The binder covered a patch on a response regulator from a Gammaproteobacteria bacterium, in a sequence that may be only one domain of that protein. On one side of the patch, a helix offered methionine, leucine and tryptophan beside acidic side chains. On the other, a proline-containing loop ran into another helix. The binder was a 65-residue minibinder that laid two helices across this surface.

Target sequence: MTVAAGDTKSVLIVDDDASLRQMLCWAFEDKGYYTWGAGDSASAIDAVRGLSFSFALIDYHLPDGDGLTLMQLLKSHAPRLRLVLMSGDPSTVAAALGGRNAAVTFFEKPVPVLKIDRLFLGKTQA

Starting binder: NNPFLKKFLKILFEIILKILKELPKEYKEAVKKGKSKGYIEAIKRKIDGVREAYKIFQKLLDLAN

Structure prediction before any mutation:
Amino acid sequence: MTVAAGDTKSVLIVDDDASLRQMLCWAFEDKGYYTWGAGDSASAIDAVRGLSFSFALIDYHLPDGDGLTLMQLLKSHAPRLRLVLMSGDPSTVAAALGGRNAAVTFFEKPVPVLKIDRLFLGKTQA
Amino acid sequence: NNPFLKKFLKILFEIILKILKELPKEYKEAVKKGKSKGYIEAIKRKIDGVREAYKIFQKLLDLAN
């Protein structure tokens, strides 16, 4: 069943809300992902250094920094990692991006797991 | 798309998260206090129910988007 051509179906979920983090892990597990939860930026960086992930879903508001900064750091450690931001406050994310960052995908909470799954596994340009 | 449905789903989401915030605390306390296996399994079944409710929630959210 796990027959992805070249990639493991794995997602790192970074959110300091332990209940939401667990729910997201369960939802992606139900979609066949291997999941790993991190509660802050430091733990997320440690996870990427020790484990291999294809995808990451990152909360913009983290206790030790913002999720956009984390996204940039994780991308430098794992250049193939595909990342999506999530936020309970989309206007703050828009302000931080300056309203013009077409390269950053983000979703307002509650995040649509089924849509994110389709995004992660769908359209790929090779 | 459907702003009423999206508002309802946000409320439902908050309820699901609130329940899940409390149940793991109950589980940890029950284990620490040495409650019966039946008591602990009842809490686990409630947690499983929240997981199923979130699955249904995600289907509804997908339809609303």

Binder helix 1 lay along the target's S19, L20 and M23 and reached E108 and P110. Helix 2 ran from the target's W26, E29 and D30 to the stretch from P110 to R118. All structures and binding changes described here came from computational prediction, with nothing measured in the lab. Each mutant was made from the current lead, initially the starting binder, and compared with it. Mutated positions always belong to the binder.

The first mutant combined L to V at position 17 with R to L at position 51, and was predicted to diminish binding sharply. In helix 1, the shorter valine still met the target's L20 and M23 but no longer reached S19. In helix 2, leucine stayed against the target's W26 but could not replace arginine's salt bridges to E29 and D30. Either mutation could have contributed.

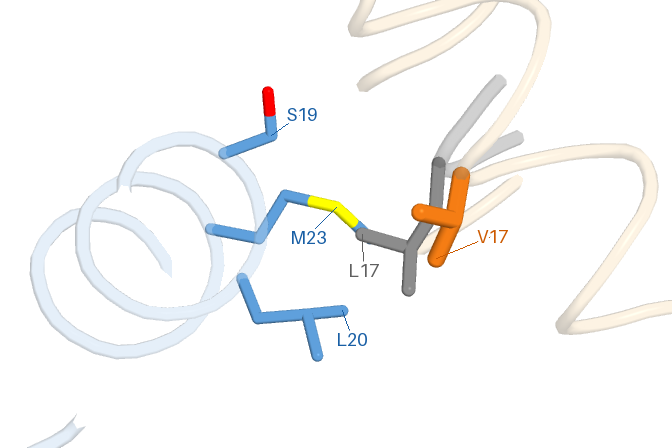
L to V at position 17 near target S19, L20 and M23, with the old side chain gray, the new one orange and target residues blue. Throughout, dashed lines are the polar contacts of just the one model drawn; some don't hold up in repeat predictions, and the text doesn't count them.

Changing L to Y at position 61, late in helix 2, was expected to reduce affinity. Tyrosine kept leucine's contacts with the target's P110 and P112, added V111 and hydrogen-bonded to the P110 backbone. However, binder R51 lost its salt bridge to D30, D62 lost its own to R118, and Q58 lost its hydrogen bond to the V113 backbone. Accommodating the ring may have cost more than it gained.

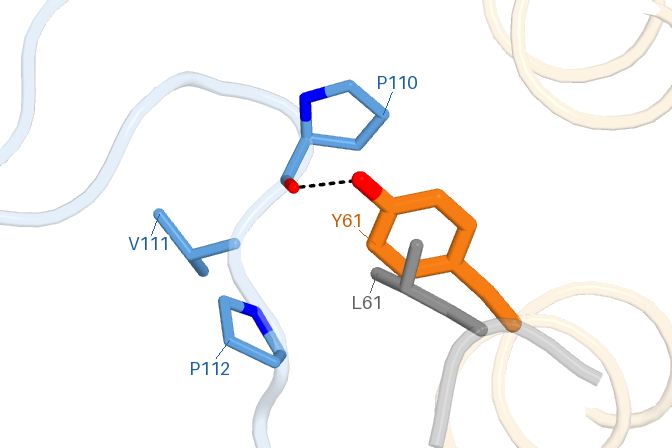
L to Y at position 61, beside target P110, V111 and P112.

Pairing K to Y at position 10 with L to V at position 61 was predicted to diminish binding. In helix 1, tyrosine gave up lysine's salt bridge to the target's E108 and found no lasting partner. Valine touched P110 but fell short of P112. The two effects could not be separated.

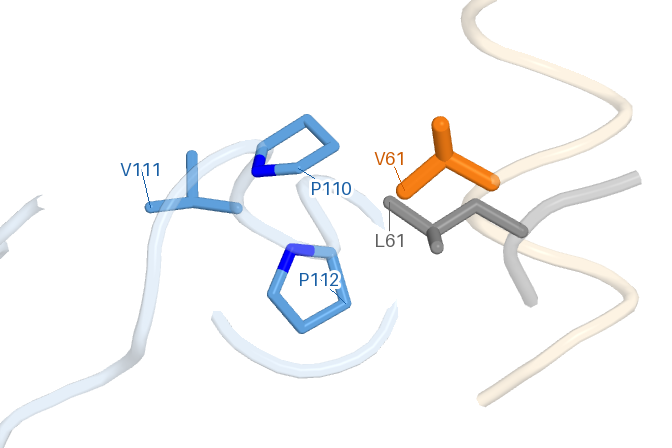
L to V at position 61, beside target P110, V111 and P112.

A large reduction in affinity was expected from R to I at position 51. Isoleucine still touched the target's W26, but the salt bridges to E29 and D30 were gone. Hydrophobic contact alone apparently could not replace a positive charge beside those carboxylates.

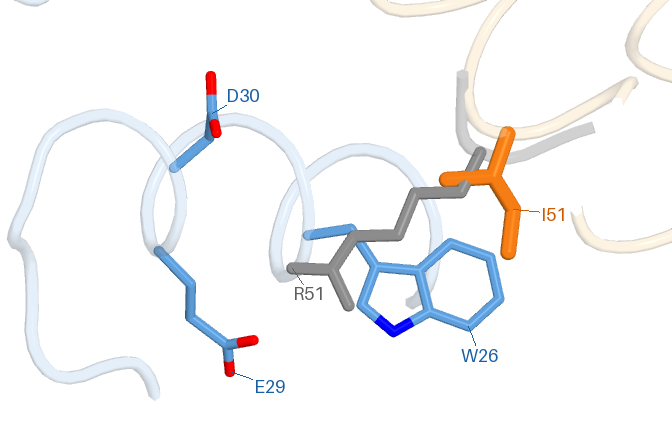
R to I at position 51, with target W26, E29 and D30.

D to P at position 62, near the end of helix 2, was predicted to diminish binding. Aspartate had rested against the target's L114 and paired with R118, whereas proline made no consistent contact. Lacking a backbone amide hydrogen, proline may also have distorted the helix, and neighboring binder L61 lost touch with P110.

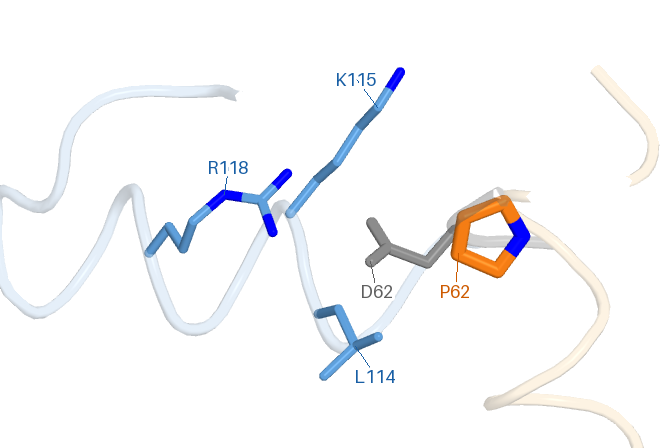
D to P at position 62, with target L114, K115 and R118.

The mutant with R to N at position 51 and Q to K at position 58 was expected to reduce affinity greatly. Its placement on the target was too uncertain to read new contacts. It removed both the arginine that paired with E29 and D30 and the helix 2 glutamine that hydrogen-bonded to the target backbone at V111 and V113.

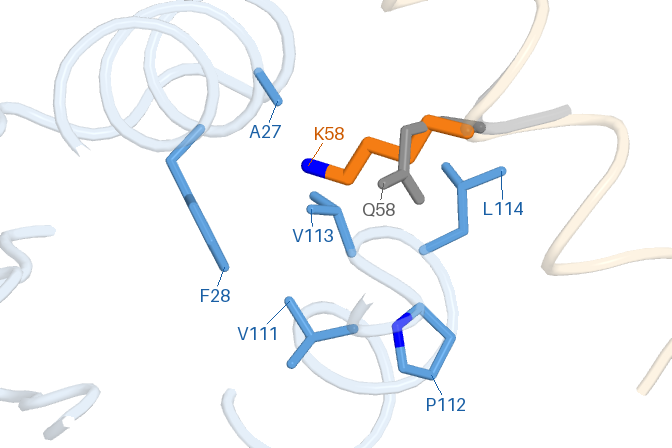
Q to K at position 58, overlaid on the earlier design's pose, near target A27 and V111 to L114.

F to H at position 13, in helix 1, was predicted to boost binding. Phenylalanine had touched the target's L20 and P110, and histidine kept only P110. A smaller, more polar ring may have suited this spot, though the contacts did not explain the gain. This mutant became the current lead.

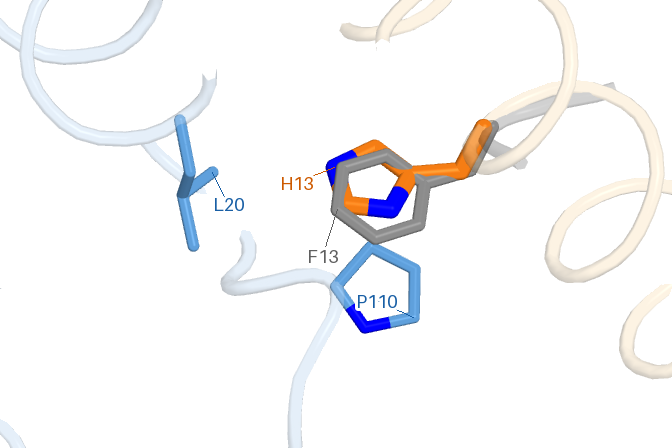
F to H at position 13, with target L20 and P110.

A steep drop in affinity was expected for L to G at position 61. No reliable arrangement of the complex emerged. Glycine removed the side chain that had covered the target's P110 and P112, and its flexibility may also have loosened helix 2.

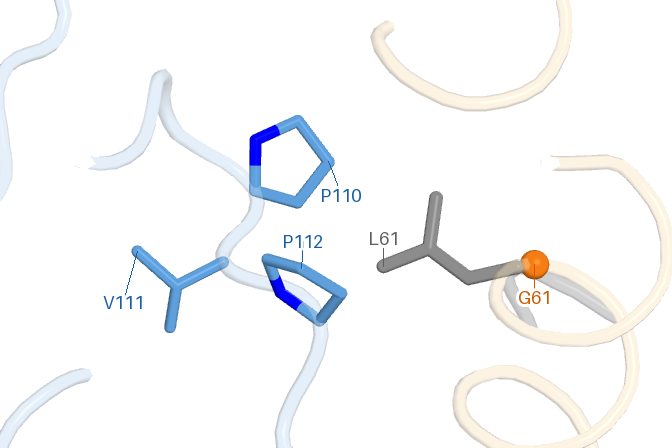
L to G at position 61, overlaid on the earlier design's pose, with target P110, V111 and P112.

Y to D at position 54, in helix 2, was predicted to diminish binding. Tyrosine had lain across the target's M23 and A27, while aspartate reached only M23. A short, charged side chain was probably a poor cover for this nonpolar surface.

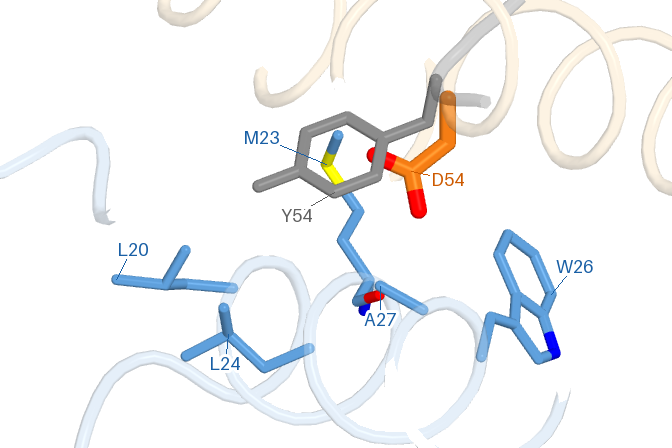
Y to D at position 54, near target M23, L24, W26 and A27.

With K to R at position 10, predicted binding was essentially unchanged. Lysine had paired with the target's E108 and touched P110, while arginine held no persistent contact. This suggested that the E108 salt bridge contributed little. The current lead kept its lysine.

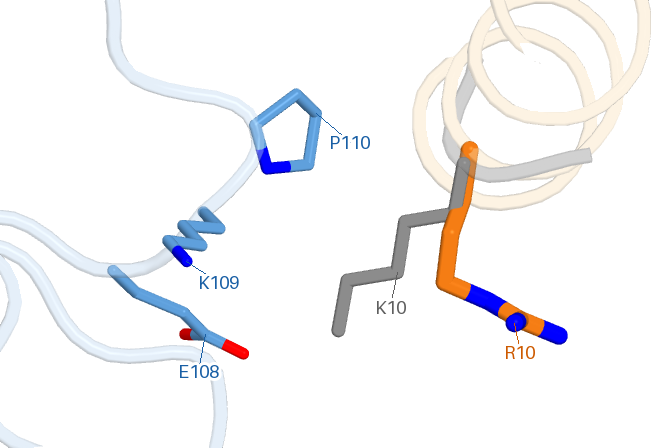
K to R at position 10, with target E108, K109 and P110.

R to Q at position 51 was expected to reduce affinity. Glutamine preserved contact with the target's W26 but, being neutral, formed no salt bridge to E29 or D30. Polarity without charge seemed insufficient.

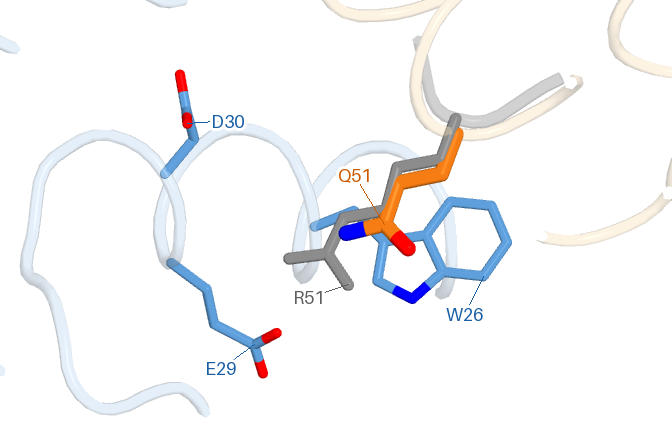
R to Q at position 51, with target W26, E29 and D30.

For R to F at position 51, the prediction was greatly diminished binding. The ring touched the target's W26, A27 and D30, yet the salt bridges were again absent. Broader nonpolar contact did not compensate, perhaps because it put a hydrophobic group against a carboxylate.

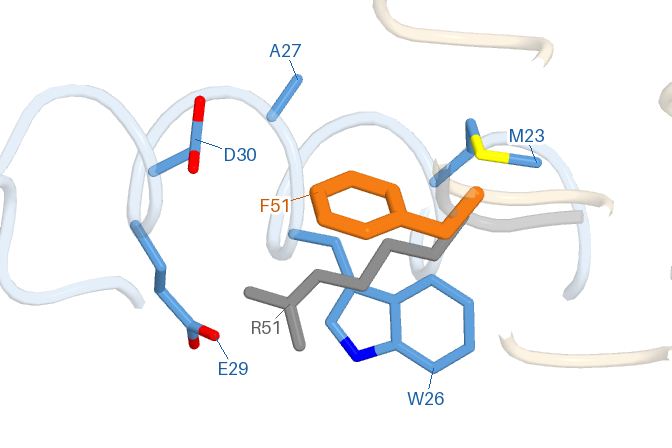
R to F at position 51, near target W26, A27, E29 and D30.

Y to K at position 54 was expected to reduce affinity severely. The binder could not be placed with confidence, so lysine's contacts were unknown. With both charges faring poorly here, losing the ring over the target's M23 and A27 seemed the likely common cause.

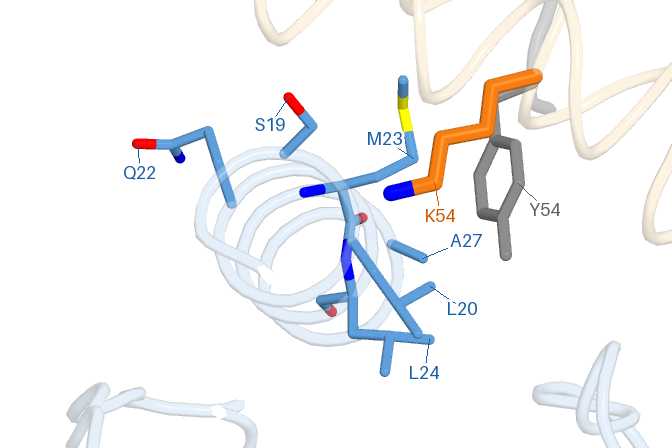
Y to K at position 54, overlaid on the earlier design's pose, near target L20, M23, L24 and A27.

Together, I to T at position 16 and Q to M at position 58 were predicted to diminish binding drastically. The modelled complex was unreliable here too. Isoleucine, in helix 1, had only grazed the target's M23, and methionine could not reproduce glutamine's hydrogen bonds to V111 and V113. Threonine might also have weakened the helix, so neither mutation could be singled out.

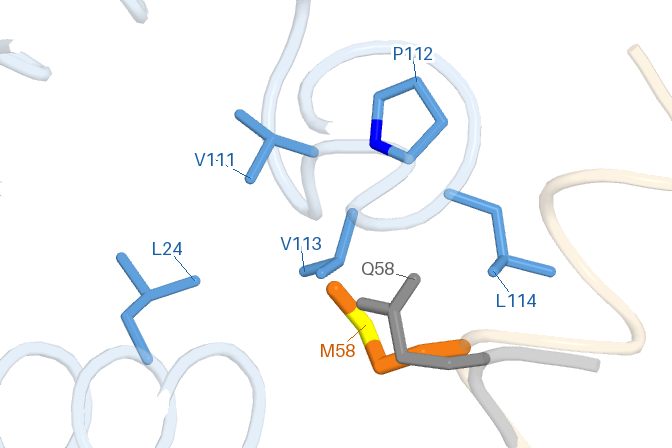
Q to M at position 58, near target L24 and V111 to L114.

Q to N at position 58 was expected to enhance affinity. Asparagine stayed against the target's V113 but lost glutamine's hydrogen bonds to the V111 and V113 backbone, so those bonds appeared dispensable. The shorter side chain may have fitted more easily, although no new contact accounted for the gain. The current lead now carried H13 and N58.

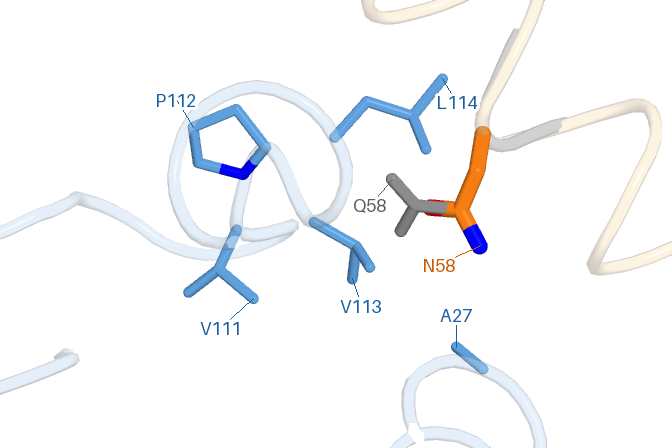
Q to N at position 58, near target A27 and V111 to L114.

Combining L to T at position 20 with R to P at position 51 was predicted to diminish binding heavily. No dependable binding geometry was found. The helix 1 leucine had touched the target's S19, Q22, M23 and W26, a span threonine would struggle to cover. Proline removed the charge facing E29 and D30 and may have kinked helix 2. Their shares of the loss were unknown.

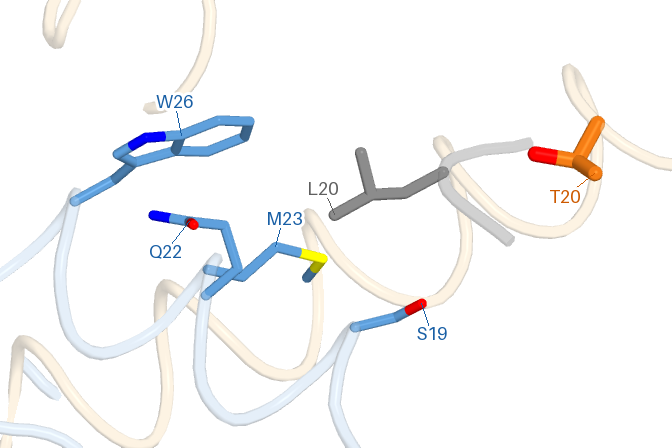
L to T at position 20, overlaid on the earlier design's pose, with target S19, Q22, M23 and W26.

Y to Q at position 54 brought a large expected reduction in affinity. Glutamine touched the target's M23 and hydrogen-bonded to its backbone, but left A27 uncovered, and binder R51 lost its salt bridge to E29. Even a neutral polar side chain seemed unable to stand in for the ring.

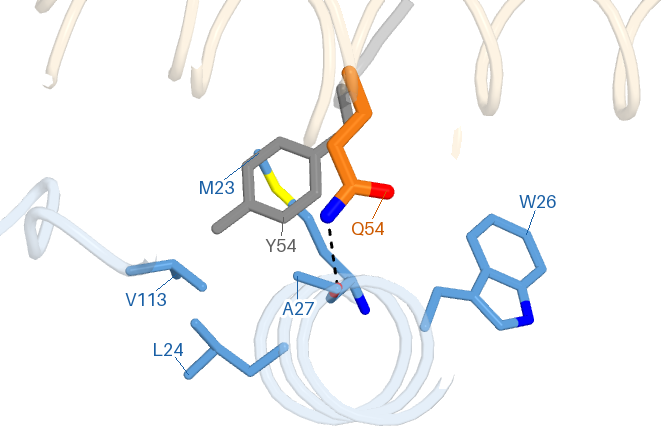
Y to Q at position 54, near target M23, W26 and A27.

L to M at position 17, together with R to L at position 51, was predicted to diminish binding substantially. Methionine retained the contacts with the target's S19, L20 and M23, while leucine at 51 kept only W26. Given the single mutants at 51, the missing salt bridges were the likelier cause, though methionine was never tested alone.

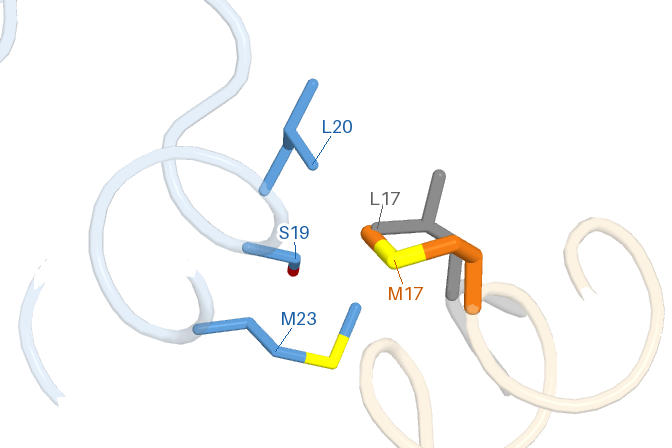
L to M at position 17, with target S19, L20 and M23.

P to T at position 24, with L to Y at position 61, was predicted to boost binding greatly, and both were carried forward. In helix 1, threonine just brushed the target's S19, where proline had made no regular contact. Tyrosine again added V111 and a hydrogen bond to the P110 backbone. This time the binder's R51 and D62 kept their salt bridges, while its K21 gained one to D17 and its H13 reached M23.

Tyrosine alone had been unfavorable in the starting binder, so context seemed to matter. Removing proline may have let helix 1 settle, or H13 and N58 may have made room for the ring. No mutant separated these possibilities.

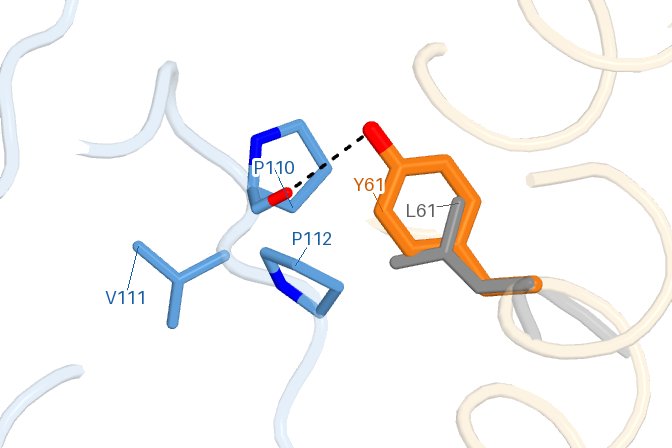
L to Y at position 61, beside target P110, V111 and P112.

The best design overall carried H13, T24, N58 and Y61. It had a confidently modelled interface and was expected to have much higher affinity than the starting binder.

Final binder: NNPFLKKFLKILHEIILKILKELTKEYKEAVKKGKSKGYIEAIKRKIDGVREAYKIFNKLYDLAN

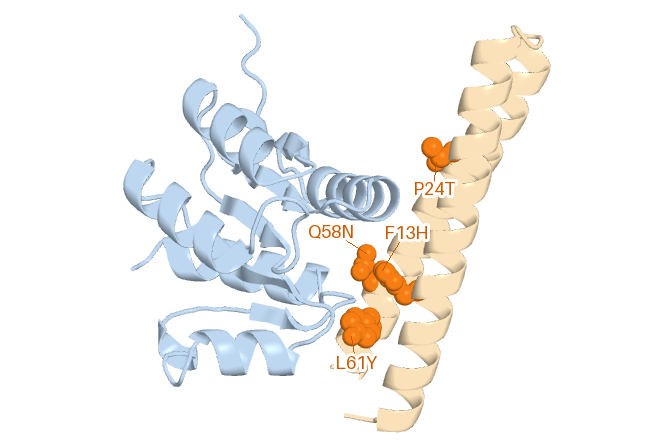
The whole final complex, with the target pale blue, the binder pale orange and side chains that differ from the start as orange spheres.

For this target, the predictions favored an interface anchored by binder helix 2. Position 51 called for arginine, whose long chain lay against the target's W26 while its charge met E29 and D30. Position 54 called for tyrosine's ring over M23 and A27. Position 61 suited a substantial side chain over P110 and P112, either leucine or, alongside H13, T24 and N58, tyrosine. Aspartate at 62, facing R118, was worth keeping, although only proline was tried against it.

Smaller polar side chains were favored at 13 and 58, specifically histidine and asparagine, while lysine and arginine did equally well at 10. Binder I16, L17 and L20 supplied nonpolar cover around the target's M23, but were only mutated in pairs with other positions, so their individual importance remained open. The predictions argued against uncharged residues at 51, replacing the ring at 54 with a charged or amide side chain, glycine at 61 and proline in helix 2. Extra contacts or hydrogen bonds were not favored when they came at the expense of the existing salt bridges on that helix.